# Substitutions in a minibinder against a cytosolic fatty-acid binding proteins domain-containing protein

The target is a cytosolic fatty-acid binding proteins domain-containing protein from Amniota.

Target sequence: MGLLQMYFVFFSSNSTRLGNICSCHHFEREDFSAKASRPVTLLPKVSLNHLSIMSEQFLGTWKLISSENFDEYMKELGVCYSQRKLGSLAKPTVVITKNKDVITIRTETIFKVNEVSFRLGQEFEETTMDCRHAKSIVTMEGGTLTKVQKWGDKCTIIKRKLVGGNMVVECTMNDVTCTRIYARV

Starting binder sequence: SLVEALKEELKKASLRQLYEVLSLIDQLRQAARRAGDTERARKFHQIMVPLGPAYRELEAEKKAQ

Structure prediction before any mutation:
């Protein structure tokens, strides 16, 4: 029996049980309108405009060139084996754009596309590539773009900064830190 | 290539883990088809095709342990 034949037989009779182990796809549609909560922030207009201008250094298209400790970080987040393997082998392209004071970060891999839009200093909701439903806030401090993601009683911090023309992304969950470096394309 | 890198990583996997990876790729393929992204669905199918023989080889190797 070939793998493909076993795959078809298994999924026709057991797909719900096995198919739900590590999947965040809810069948036929992407997340329904996550009516991303409107940002609630009260940051002054002038301060938002200044922070938005400072964030422009991150605009552009970025390709992953280096990754360290990403599997351990994903384990700490609770990501299952299959998603960790695909994630570790994926070489994301990250497109960061801005329209007025709304920053959009689009992460594309052959496996999945994820997109989030936000205003600096304003909390928003997102569904992450690993299917967590988080409340997040992104701030800019000292040239570093910092996201704090919270879900349940858990928290992870994602920092982006430019080093030598590359975007260095540091992700920390508990005491586990990974570093992923992107080159401008 | 991605397929070759995946094959190498999956040589370290248990048969259950390999099966879970194939399941996830197929779920992604079906989701792409439902969304009308036929090119992405085709790419997922192309990734799955060579993993069938690789799975059978790994199955034989792990039973010989």
């Amino acid at each position: 029996m070939g793998l493909l034949q076993m795959y078809f037989v298994f999924f026709s009779s057991n797909s719900t049980r096995l198919g739900n182990i590590c999947s965040c796809h809810h069948f036929e549609r992407e997340d329904f309108s996550a009516k991303a909560s409107r940002p609630v922030t009260l940051l002054p207009k002038v301060s938002l405009n200044h922070l938005s201008i400072m964030s422009e250094q991150f605009l552009g298209t970025w390709k992953l060139i280096s990754s360290e400790n990403f599997d351990e970080y994903m384990k700490e987040l609770g990501v299952c084996y299959s998603q960790r393997k695909l994630g570790s082998l994926a070489k994301p392209t990250v497109v960061i754009t801005k329209n007025k004071d709304v920053i959009t970060i689009r992460t594309e891999t052959i496996f999945k596309v994820n997109e989030v839009s936000f205003r600096l200093g304003q909390e928003f909701e997102e569904t992450t590539m690993d299917c967590r439903h988080a409340k997040s806030i992104v701030t800019m401090e000292g040239g570093t773009l910092t996201k704090v993601q919270k879900w349940g009683d858990k928290c992870t911090i994602i920092k982006r900064k430019l080093v030598g023309g590359n975007m260095v992304v540091e992700c920390t969950m508990n005491d586990v830190t990974c570093t992923r470096i992107y080159a401008r394309v | 290539s991605l397929v070759e890198a995946l094959k190498e990583e999956l040589k370290k996997a248990s048969l259950r883990q390999l099966y879970e990876v194939l399941s996830l790729i197929d779920q992604l393929r079906q989701a792409a088809r439902r969304a009308g992204d036929t090119e992405r669905a085709r790419k997922f199918h192309q990734i799955m095709v060579p993993l069938g023989p690789a799975y059978r080889e790994l199955e034989a190797e792990k039973k010989a342990q």

All structures here are computed rather than measured, so every effect on binding is a prediction.

## 1. Leucine 2 to methionine

The leucine 2 to methionine substitution is predicted to spare affinity for the target. In the binder's first helix, either side chain rests against target Leu89, Ile110 and Phe111, suggesting that this nonpolar patch accepts both. Binder Asp26 loses its hydrogen bond to target Tyr7 without evident cost. The starting design remains the reference, the best design so far.

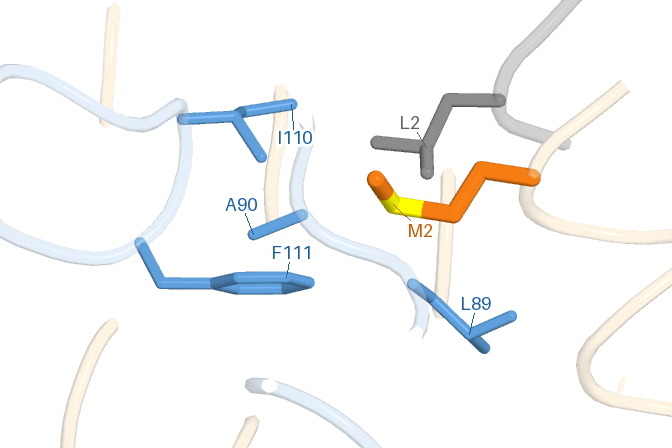
Leucine 2 (gray) to methionine (orange), with target Leu89, Ala90, Ile110 and Phe111 in blue. The close-ups each come from a single predicted structure, whose polar contacts are dashed; the text counts only contacts that most of the models share.

## 2. Arginine 16 to aspartate

With arginine 16 changed to aspartate, the binder is expected to bind more avidly than the reference. Neither residue, in the second helix, touches the target consistently. However, binder Glu20 now meets target Ser82 and hydrogen-bonds to its backbone, while binder Ser23 leaves target Phe11. Removing a positive charge near target Arg17 may relieve repulsion. This mutant becomes the reference.

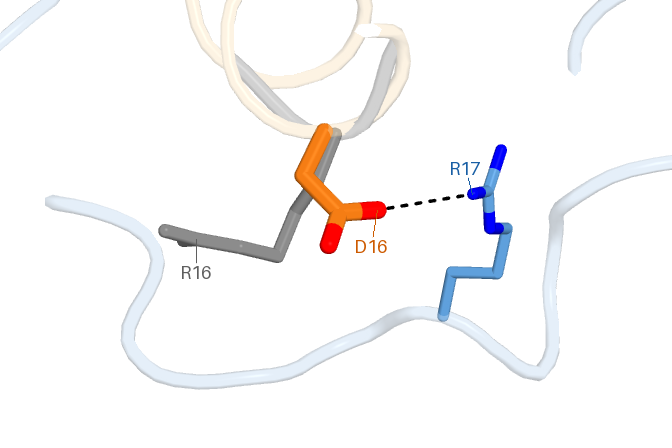
Arginine 16 to aspartate near target Arg17, with the earlier binder superimposed on the new pose.

## 3. Glutamate 20 to phenylalanine

Changing glutamate 20 to phenylalanine sharply lowers predicted affinity. The glutamate, in the second helix, hydrogen-bonds to the backbone of target Ser82, whereas the mutant cannot be placed reliably on the target. An aromatic ring cannot replace that carboxylate bond, which may explain the loss. The reference keeps Glu20.

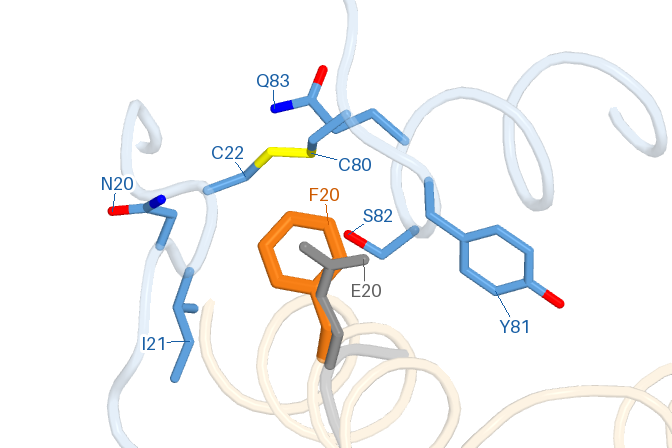
Glutamate 20 to phenylalanine, overlaid on the reference pose beside target Asn20 to Cys22 and Cys80 to Gln83.

## 4. Aspartate 16 to phenylalanine and leucine 28 to methionine

Carrying aspartate 16 to phenylalanine and leucine 28 to methionine, the binder forms a modelled interaction weaker than that of the reference. Phe16 reaches target Leu18 and Ile21, where aspartate had no lasting partner. Further along the second helix, Met28 keeps target Phe111 but exchanges His25 for Phe27 and Leu86.

The binder shifts, losing the bond from its Glu20 to target Ser82 and contacts with target Phe10 and Phe11. These losses may outweigh the new packing, although neither substitution can be blamed alone. Both are dropped.

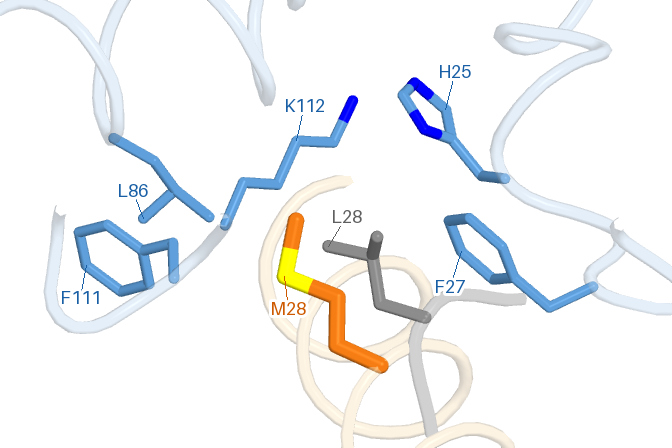
Leucine 28 to methionine among target His25, Phe27, Leu86, Phe111 and Lys112.

## 5. Glutamate 20 to alanine

For glutamate 20 to alanine, predicted binding gets much worse. No dependable bound arrangement emerges, and a methyl group cannot reproduce the hydrogen bond to target Ser82. Since a small residue fails as the bulky phenylalanine does, loss of the glutamate is a likelier cause than crowding. The reference stands.

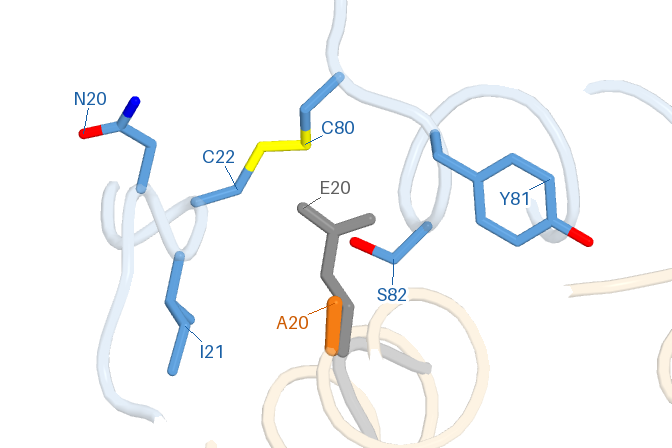
Glutamate 20 to alanine, overlaid on the reference pose beside target Asn20 to Cys22 and Cys80 to Ser82.

## 6. Tyrosine 19 to leucine and glutamate 20 to isoleucine

Together, tyrosine 19 to leucine and glutamate 20 to isoleucine severely compromise computed affinity. In the reference, Tyr19 lies against target Phe10, Asn14 and Ile21, and Glu20 engages target Ser82. The mutant's placement is too uncertain to assign contacts. Another nonpolar replacement of Glu20 could account for this, although the part played by Leu19 is not isolated. Neither is kept.

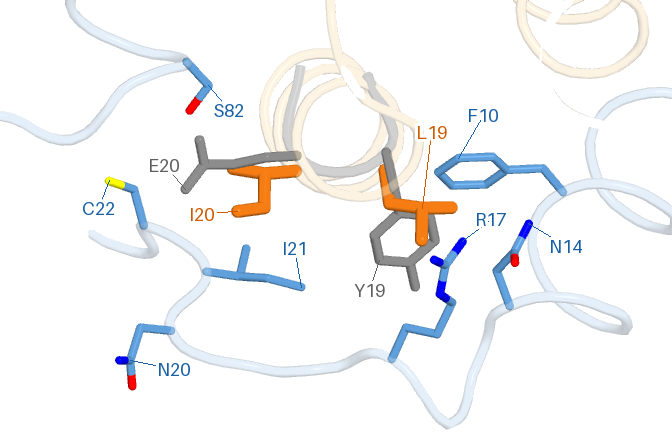
Tyrosine 19 to leucine and glutamate 20 to isoleucine, overlaid on the reference pose with target residues including Phe10, Asn14, Ile21 and Ser82.

## 7. Leucine 22 to tryptophan and leucine 28 to tyrosine

The binder with leucine 22 to tryptophan and leucine 28 to tyrosine is predicted to bind more avidly than the reference. In the second helix, Leu22 touches only target Phe10, whereas tryptophan also covers Leu3, Met6 and Tyr7. Binder Tyr28 leaves target His25, retains Phe111 and adds Phe27, Leu86 and Lys112. Binder Arg29 also reaches target Leu3.

The broad rings plausibly bury more nonpolar surface, offsetting the lost contact of binder Asp26 with target Phe11 and the lost hydrogen bond from binder Arg40 to target Thr109. The credit belongs to the pair, and both enter the reference.

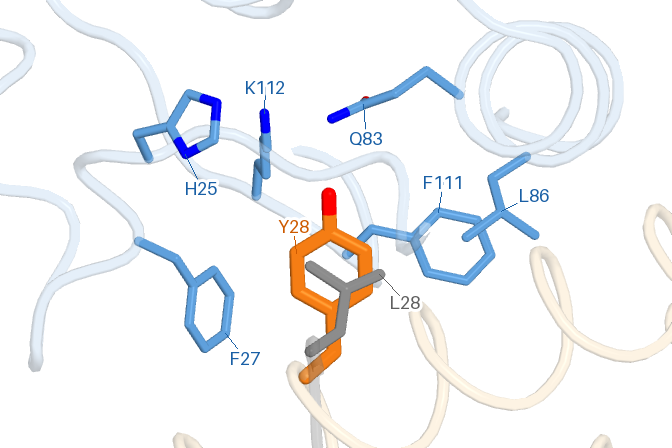
Leucine 28 to tyrosine among target His25, Phe27, Gln83, Leu86, Phe111 and Lys112.

## 8. Tyrosine 19 to leucine and tyrosine 28 to glutamate

Changing tyrosine 19 to leucine and tyrosine 28 to glutamate greatly lowers expected affinity. Leu19 keeps target Phe10 but loses Leu18. Binder Glu28 hydrogen-bonds to target His25, giving up the ring's packing against Phe27, Leu86, Phe111 and Lys112. A carboxylate probably suits this largely nonpolar site poorly, though both substitutions may contribute. The reference is unchanged.

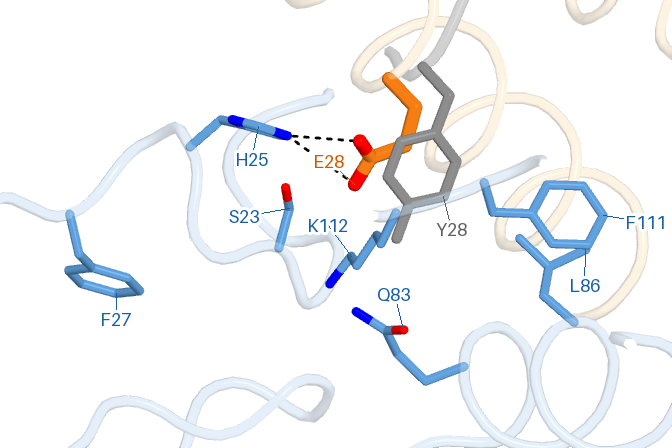
Tyrosine 28 to glutamate, with target residues including His25, Phe27, Leu86, Phe111 and Lys112.

## 9. Tyrosine 19 to valine

Carrying tyrosine 19 to valine, the binder forms a predicted interaction that roughly matches that of the reference. Tyrosine rests on target Phe10 and Leu18, while valine only grazes Thr16 and Leu18. The binder moves, its first helix gaining contacts with target Leu89 and Phe111 but losing the salt bridge from its Glu9 to target Lys85.

The ring at position 19 thus seems dispensable, which points to positions 20 and 28 as the main causes in mutants 6 and 8. The reference retains Tyr19.

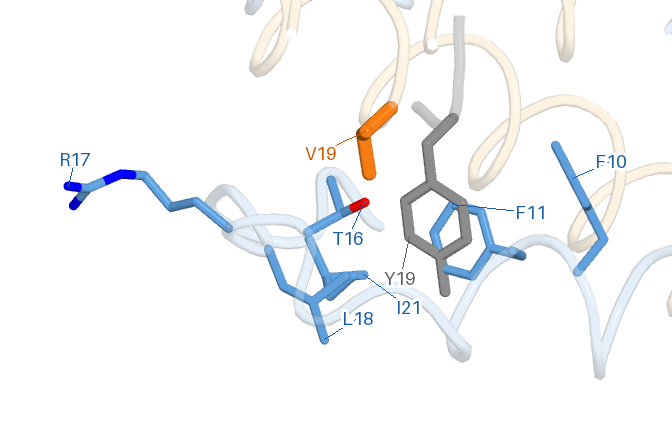
Tyrosine 19 to valine, with target residues including Phe10, Thr16 and Leu18.

## 10. Phenylalanine 44 to isoleucine

With phenylalanine 44 to isoleucine, modelled binding gets better. In the third helix, phenylalanine touches target Ile110 and Phe111, and isoleucine only Phe111, so local contacts do not explain the gain. The smaller, branched side chain may let the binder settle differently: its Leu2, Ala5 and Leu6 gain target Phe111, Leu89 and Leu86, respectively, while some contacts with target Met6, Phe10 and Tyr81 lapse. Ile44 joins the reference.

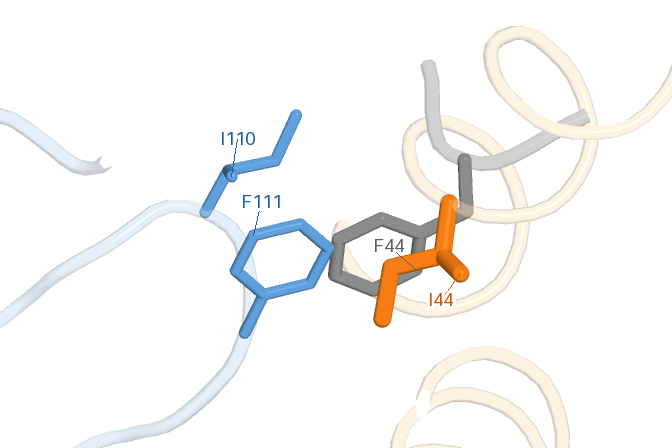
Phenylalanine 44 to isoleucine beside target Ile110 and Phe111.

## 11. Leucine 6 to lysine

The leucine 6 to lysine substitution heavily compromises predicted affinity. From the first helix, leucine nestles against target Leu86 and Leu89, whereas lysine finds no stable partner. The binder shifts, and its Leu2 and Ala5 also lose their hold on target Leu89. The cost of burying a charge among leucines probably displaces this helix, and new second-helix contacts do not compensate. Leu6 stays.

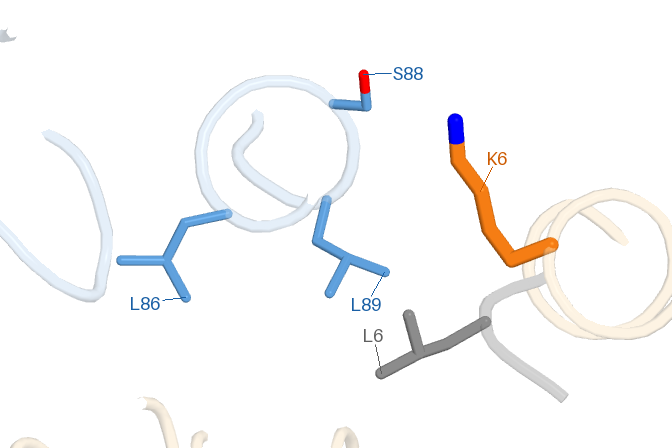
Leucine 6 to lysine beside target Leu86, Ser88 and Leu89.

## 12. Leucine 24 to tyrosine and glycine 52 to proline

The binder with leucine 24 to tyrosine and glycine 52 to proline is expected to bind less avidly than the reference. Leu24, in the second helix, sits on target Ser82, Gln83 and Leu86. Tyrosine trades Leu86 for Cys22 and Cys80 and hydrogen-bonds to the target backbone at Cys22 and Ser23. Binder Pro52 touches target Phe10, where glycine had no regular contact.

The shifted binder also gains hydrogen bonds to target Ser82, but its Ala5 and Leu6 lose target Leu89 and Leu86, respectively. Lost nonpolar packing, proline strain in the third helix, or both may be responsible. Neither substitution is retained.

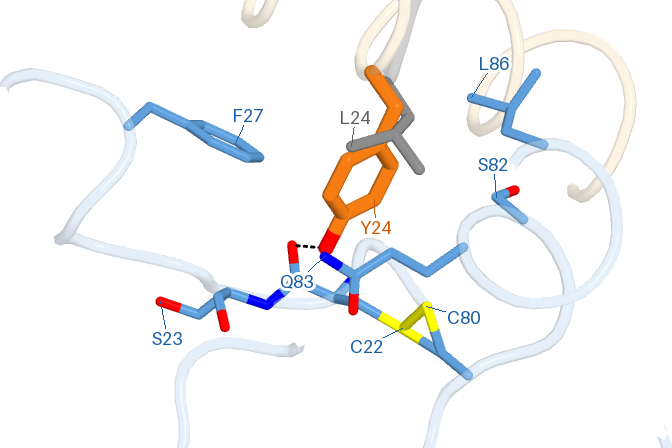
Leucine 24 to tyrosine, with target residues including Cys22, Ser23, Cys80, Ser82, Gln83 and Leu86.

## 13. Alanine 31 to asparagine

Changing alanine 31 to asparagine leaves computed affinity essentially unchanged. Alanine, in the second helix, makes no persistent contact, and asparagine merely brushes target His26. The position appears peripheral, and the reference keeps alanine.

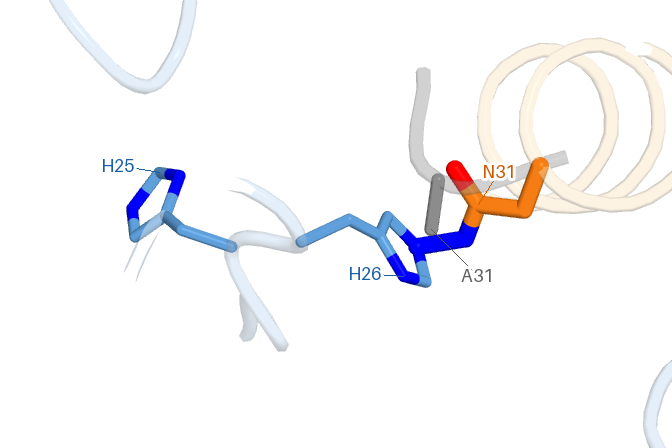
Alanine 31 to asparagine near target His25 and His26.

## 14. Aspartate 16 to tryptophan

Carrying aspartate 16 to tryptophan, the binder forms an interaction predicted to be about as strong as that of the reference. Asp16 by now forms a salt bridge with target Arg17. Tryptophan instead leans on target Phe11, and binder Glu59 gains target Leu3. Packing may compensate for the lost charge pair, or the benefit in mutant 2 may come mainly from removing arginine. Asp16 remains.

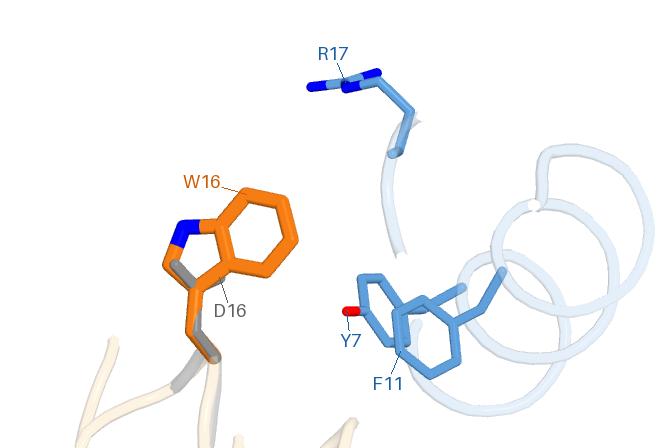
Aspartate 16 to tryptophan with target Tyr7, Phe11 and Arg17, the earlier binder superimposed on the new pose.

## 15. Glutamine 17 to glutamate and arginine 56 to lysine

For glutamine 17 to glutamate with arginine 56 to lysine, predicted binding stays about where it was. In the second helix, the similarly shaped glutamine and glutamate both lie against target Tyr81. In the third, neither basic residue engages the target consistently. The pair is not carried forward.

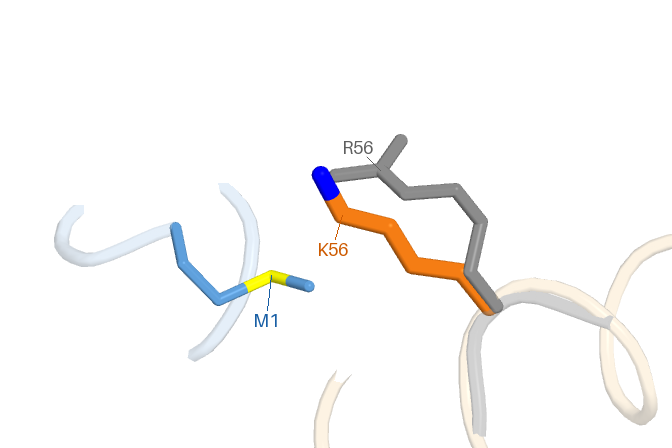
Arginine 56 to lysine with target Met1, the earlier binder superimposed on the new pose.

## The final design and what the predictions favor

The best design is mutant 10, which combines arginine 16 to aspartate, leucine 22 to tryptophan, leucine 28 to tyrosine and phenylalanine 44 to isoleucine. Its predicted binding is far better than that of the starting design, and its interface is modelled with confidence.

Final binder sequence: SLVEALKEELKKASLDQLYEVWSLIDQYRQAARRAGDTERARKIHQIMVPLGPAYRELEAEKKAQ

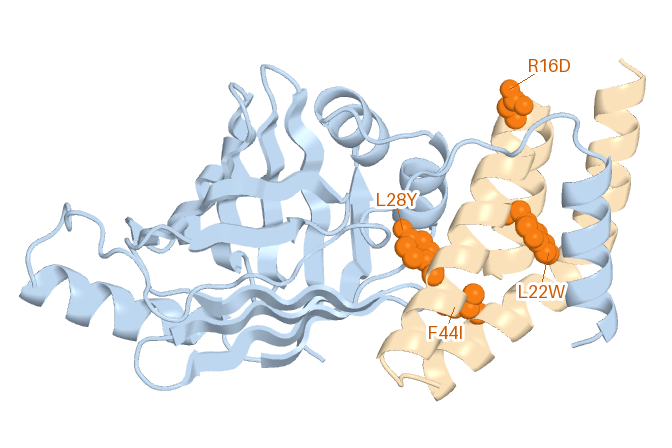
The final complex, with the target pale blue, the binder pale orange and the substituted side chains as orange spheres.

The predictions favor nonpolar coverage of target Leu86, Leu89, Ile110 and Phe111. The binder supplies it through aliphatic Leu2, Ala5, Leu6, Leu24, Ile25, Ile44 and Ile47, with isoleucine preferred to phenylalanine at 44. Aromatic residues at binder positions 22 and 28 are favored as a pair, with Trp22 finally resting on target Leu4 and Tyr7, and Tyr28 on target Leu86, Phe111 and Lys112.

Among polar residues, the predictions most clearly favor binder Glu20 beside target Ser82, although the final model shows packing there without the earlier hydrogen bond. Binder Glu9 and Asp16 pair with target Lys85 and Arg17, though tryptophan serves about as well at 16. Binder positions 2, 17, 19, 31 and 56 tolerate at least some change.

The predictions disfavor a nonpolar residue at binder position 20, lysine at 6, arginine at 16, probably glutamate at 28, and changes that add hydrogen bonds at the expense of the first helix's hydrophobic packing.